# Mutational analysis of a minibinder against ribosomal protein bS20

The target is bS20, a protein of the small ribosomal subunit, here from Planctomycetota. Its binding site is a helical stretch rich in lysine and arginine, with leucines exposed among the positive charges. All structures and binding outcomes described here are computational predictions, not measurements.

Target sequence: MPAMPHSRNAKKRLRQNLKRRLRNRSVKHAIKTQIKKALAAYKTGNLELLRREVRLAFKKLDRAACKRIVHPNYAARKKSQLSAMLAKLEKSQPASSPA

Starting minibinder, 94 residues: SGFREIMRELYEAAREDMETMVRVGERRLSEMSEDDPMYEIHKVIIELGKAYMGDEEFLRKMLKLLQEMIDVPEGENEFYRRAALVMRFINELD

The binder meets the site mainly through helices 3 and 5 and nearby loops. Helix 3 runs along the target from Lys11 to Arg25, and helix 5 from Arg15 to Ala30. Each step mutates the best design so far, and its mutations are carried forward only if the prediction improves.

## 1. N91D

N91D is predicted to destabilize the complex severely. In helix 5, the binder's Asn91 hydrogen-bonds to target Lys19. Aspartate could in principle pair with that lysine, but the variant has no reliable bound structure, so the loss is unexplained. Asn91 stays.

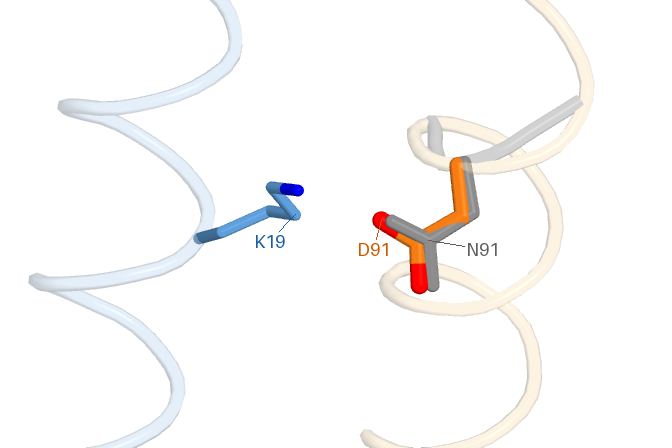
N91D overlaid on the earlier design's pose, with the old side chain in gray, the new one in orange and target Lys19 in blue. Each close-up shows one of several predicted models, with close polar atoms joined by dashes; the discussion ignores those that don't recur across predictions.

## 2. E40Y

The E40Y variant shows reduced predicted binding. Glu40, in binder helix 3, lies against target Arg21 and Arg25 and forms a salt bridge with Arg21. The tyrosine's placement is uncertain, but it lacks the negative charge, which probably matters between these arginines. The mutation is dropped.

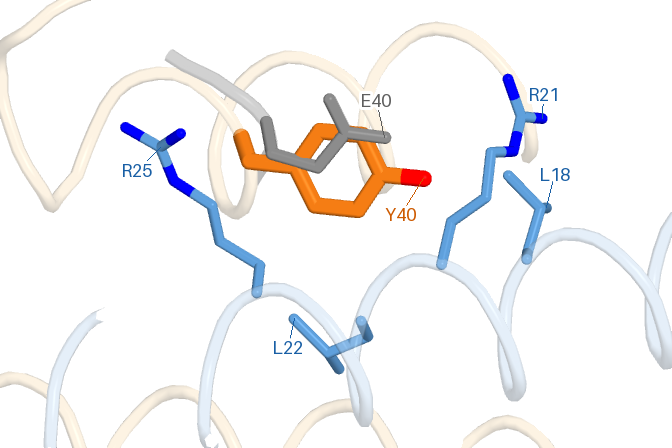
E40Y beside target Leu18, Arg21, Leu22 and Arg25.

## 3. E40F/E76K/L93E

The computed affinity of E40F/E76K/L93E is far lower than that of the starting design. Phenylalanine removes the charge that pairs with target Arg21, and glutamate replaces a loop leucine resting on target Arg15. Binder position 76 has no stable target contact, though lysine there makes the binder less complementary to a basic partner. No dependable pose emerges, and the loss cannot be divided among these discarded mutations.

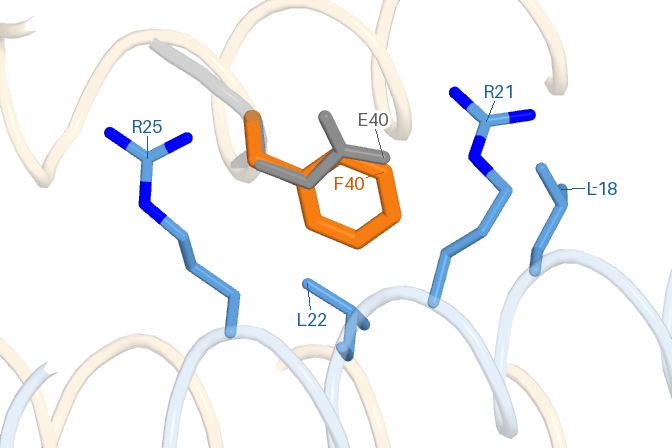
E40F superimposed on the earlier pose, with target Leu18, Arg21, Leu22 and Arg25.

## 4. D94E

With D94E, the interface is predicted to bind better. The binder's terminal Asp94 only grazes target Arg15, whereas Glu94 lies against it and forms a salt bridge with target Lys19. The extra methylene apparently gives the same charge a more useful reach. D94E is carried forward.

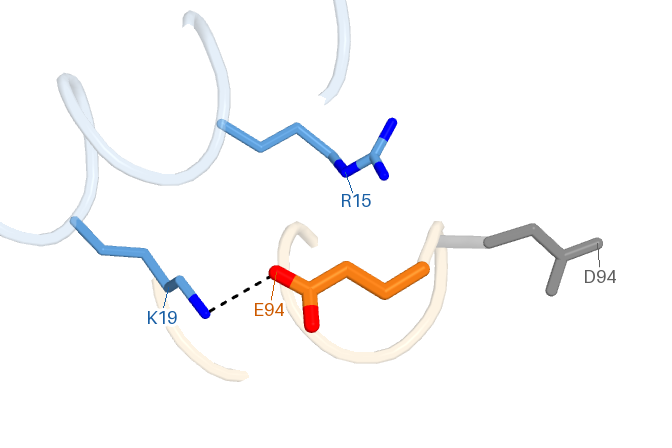
D94E with target Arg15 and Lys19.

## 5. K43R

K43R is computed to be unfavorable. Lys43, in binder helix 3, places a positive charge near target Arg21, and arginine preserves that repulsive pairing. The larger group may be harder to accommodate, although the contacts show no difference. Lys43 remains.

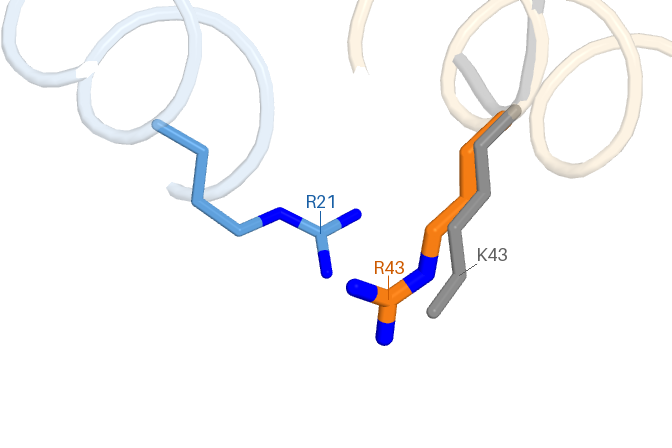
K43R near target Arg21.

## 6. E40K/E47D/E94N

E40K/E47D/E94N greatly destabilizes the modelled complex. Beforehand, binder Glu40 and Glu47 both form salt bridges with target Arg21, Glu47 also contacts target Leu18, and Glu94 pairs with target Lys19. The mutations reverse the first charge, shorten the second side chain and neutralize the third. Weaker charge complementarity is a likely cause, but the variant cannot be placed reliably and no mutation is isolated. None is kept.

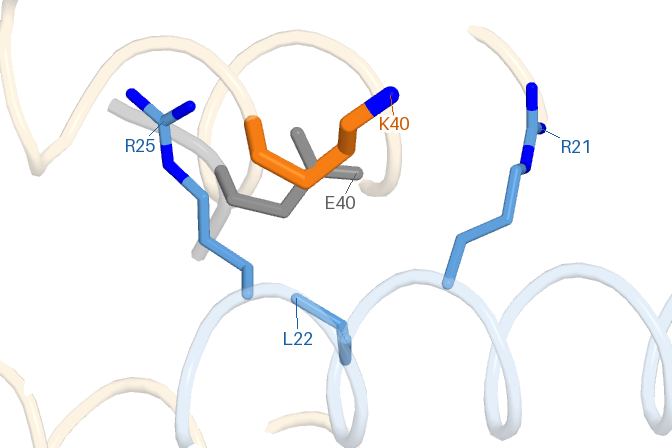
E40K with target Arg21, Leu22 and Arg25.

## 7. A51D

The A51D variant shows sharply reduced binding in the prediction. Ala51, in binder helix 3, makes only glancing contact with target Lys11 and Leu14. No trustworthy pose is available for aspartate, but confining a carboxylate beside the leucine may cost more than attraction to the lysine repays. Alanine is retained.

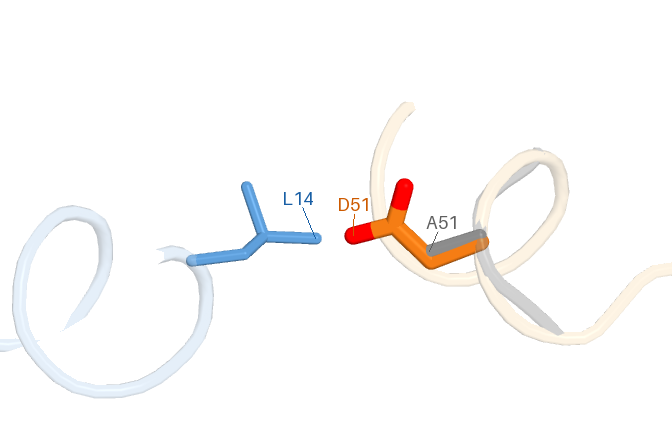
A51D laid onto the earlier pose, beside target Leu14.

## 8. A83V

The predicted affinity of A83V is higher than that of the best design so far. At this position in binder helix 5, alanine and valine both lightly touch target Leu22 and Ser26. Valine may fill space a little better or steady its neighbors, but the contacts do not explain the gain. A83V joins D94E.

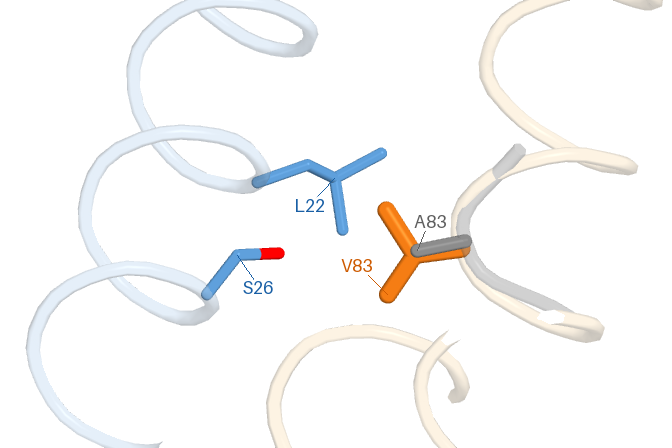
A83V with target Leu22 and Ser26.

## 9. Y52Q/M87Y/I90L

For Y52Q/M87Y/I90L, the modelled interface binds far worse. Binder Tyr52 rests on target Lys11 and hydrogen-bonds to Arg15. In helix 5, Met87 lies across target Lys19, Leu22 and Arg23, and Ile90 against target Arg15 and Lys19. Removing one ring, adding another and moving a branch point plausibly spoils this fit, though no clear pose results and the individual effects are unknown. All three mutations are discarded.

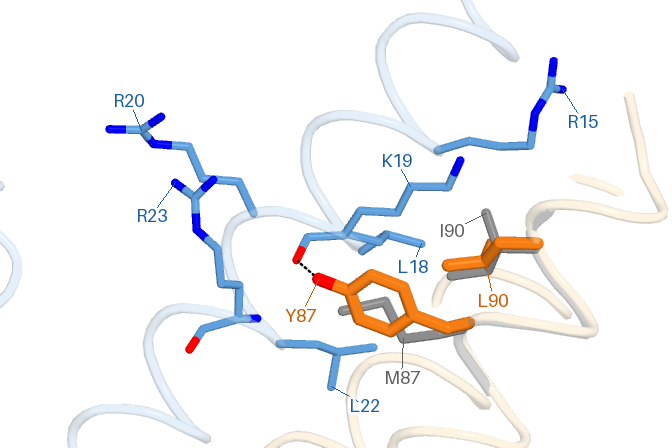
M87Y and I90L with target Arg15, Leu18, Lys19, Arg20, Leu22 and Arg23.

## 10. N91D

N91D, now alongside Val83 and Glu94, is predicted to be unfavorable. The loss is smaller than in step 1, and this time the contacts can be read. The hydrogen bond to target Lys19 becomes a salt bridge, but binder Tyr80 loses its hydrogen bond to the backbone of target Ala30. A local gain may therefore disturb the other end of helix 5. Asn91 again stays.

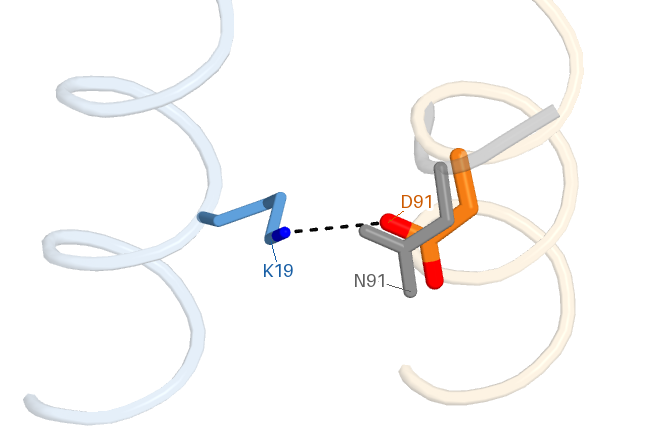
N91D with target Lys19.

## 11. L48F

L48F is expected to destabilize the complex. Leu48, in binder helix 3, sits against target Leu18. Phenylalanine keeps that contact and also reaches target Arg15. However, binder Glu94, which pairs with Arg15 in the current best design, loses that salt bridge. The ring seems to gain packing at the expense of a charge pair, and it is not kept.

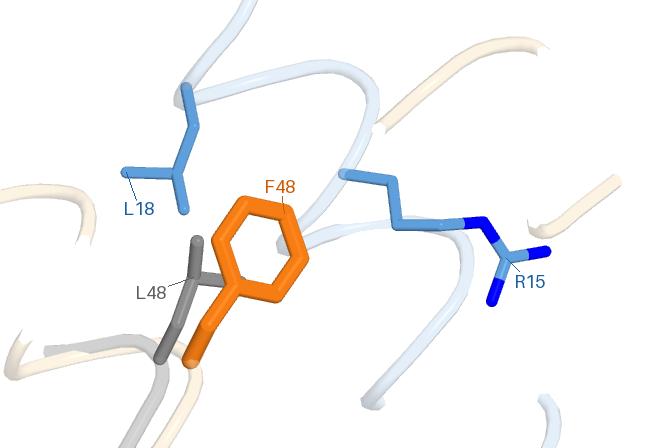
L48F with target Arg15 and Leu18.

## 12. E16K/D17S/E94D

The E16K/D17S/E94D variant shows improved predicted binding. Binder positions 16, in helix 1, and 17, in the following loop, have no persistent target contact before or after. E94D reverses step 4, giving up the salt bridge and close packing with target Arg15 for a marginal contact. The interface contacts thus do not account for the gain; an indirect effect through the binder's own structure is possible. The mutations are carried forward together, with none individually credited.

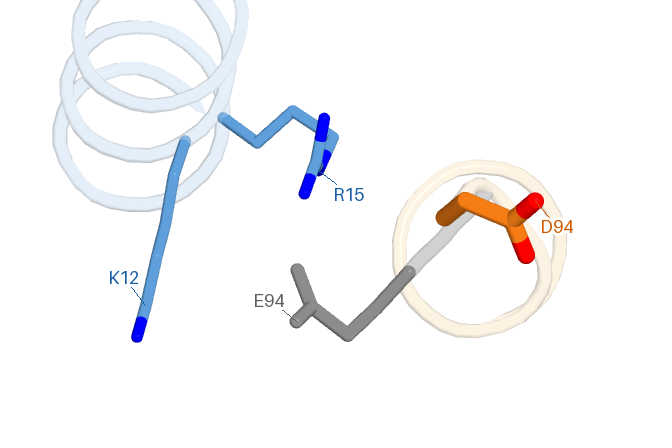
E94D with target Lys12 and Arg15.

## 13. I90Q

The computed affinity of I90Q is far below that of the best design so far. Binder Ile90 lies against target Arg15 and Lys19, whose long aliphatic stems can offer a nonpolar surface. The variant's binding mode is unresolved, but a polar amide probably covers that surface poorly. Ile90 is retained.

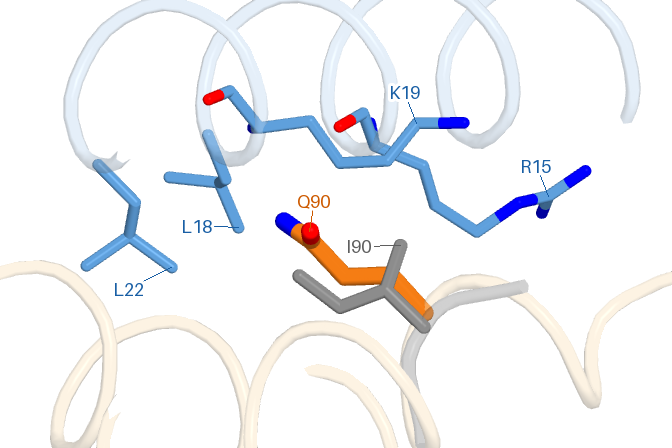
I90Q overlaid on the earlier pose, with target Arg15, Leu18, Lys19 and Leu22.

## 14. D36F

With D36F, the interface is predicted to bind much worse. Asp36 lies in a binder loop and is linked to target Arg25 by a backbone hydrogen bond. Phenylalanine might reshape the loop, and it removes a negative charge near the arginine, but without a credible pose both explanations are tentative. Asp36 stays.

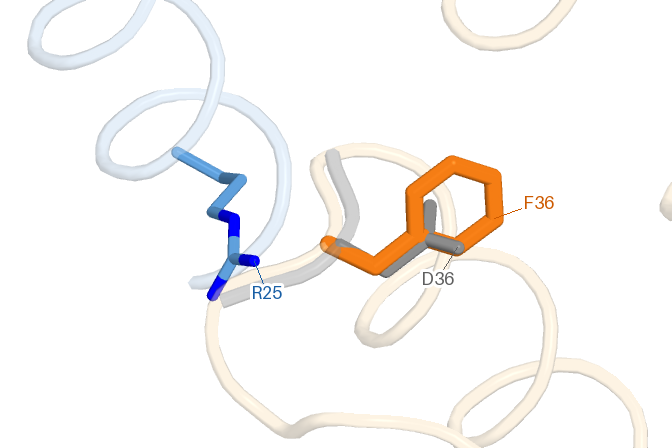
D36F superimposed on the earlier pose, with target Arg25.

## 15. I41L

I41L has essentially no effect on predicted binding. Ile41, in binder helix 3, only brushes target Leu22. Leucine contacts it more fully, and binder Glu40 now meets it too. The added contact brings no evident benefit, so Ile41 remains.

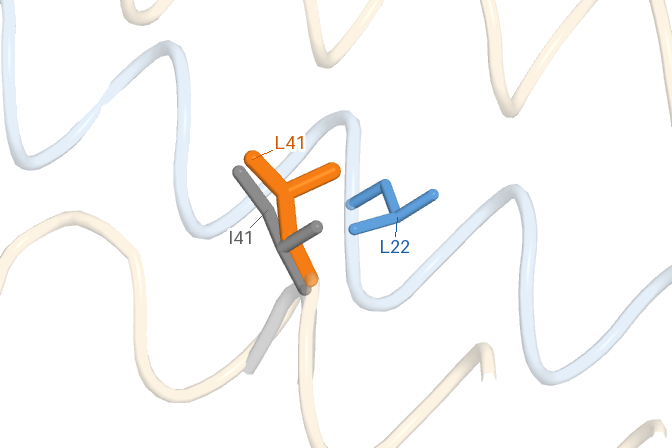
I41L beside target Leu22.

## 16. L93F

L93F destabilizes the modelled complex. Like leucine, phenylalanine in the binder's terminal loop rests on target Arg15. It adds a backbone hydrogen bond to that residue, while binder Asp94 gains a salt bridge with target Lys19. These apparent gains leave the poorer outcome unexplained, and Leu93 is kept.

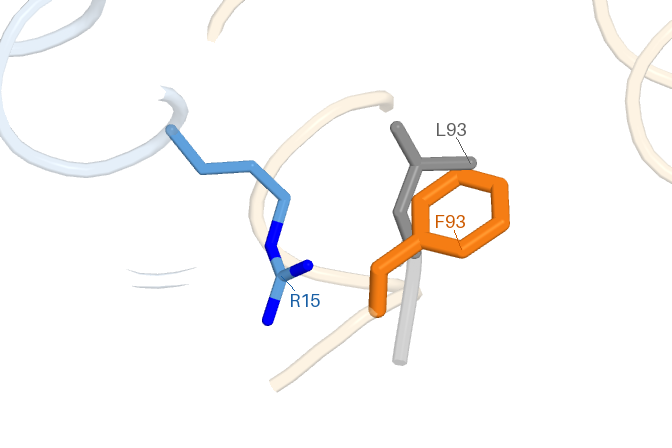
L93F with target Arg15.

## The final design and what the target favors

The best design overall comes from step 12. It differs from the start by E16K/D17S/A83V, position 94 having returned to aspartate. Its interface is confidently modelled, and its predicted binding is far better than that of the starting design.

Final sequence: SGFREIMRELYEAARKSMETMVRVGERRLSEMSEDDPMYEIHKVIIELGKAYMGDEEFLRKMLKLLQEMIDVPEGENEFYRRVALVMRFINELD

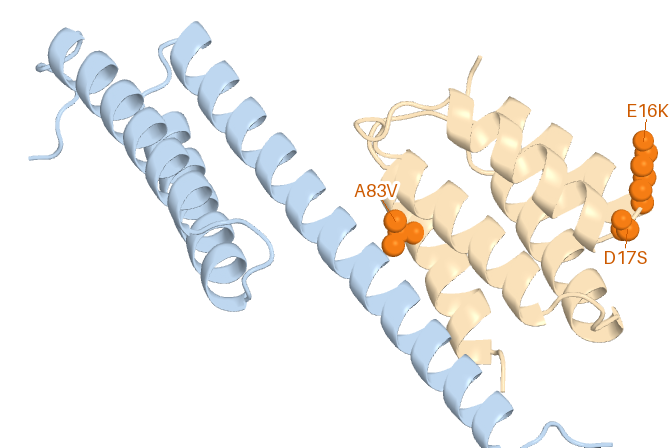
The final complex, with the target in pale blue, the binder in pale orange and side chains that differ from the start as orange spheres.

The predictions favor a nonpolar center with acidic residues at particular points around it. Binder Val44, Leu48, Val86 and Met87 cover target Leu18 and Leu22, with valine preferred to alanine at neighboring position 83. Binder Ile90 and Leu93 extend this aliphatic surface to target Arg15. Glutamates at 40 and 47 pair with target Arg21, the loop bearing Glu34 and Asp36 holds target Arg25, and neutral Asn91 is preferred to aspartate opposite target Lys19. The binder's aromatic Tyr52, Phe79 and Tyr80 cover the ends of the site, although none is tested alone.

The predictions disfavor aromatic replacements at binder positions 36, 40, 48 and 93, glutamine at 90 and arginine at 43. Despite the target's positive charge, they also disfavor aspartate at 51 and 91. On this surface, they reward preserving the aliphatic fit and the charge pairs at target Arg21 more consistently than adding contacts or negative charge.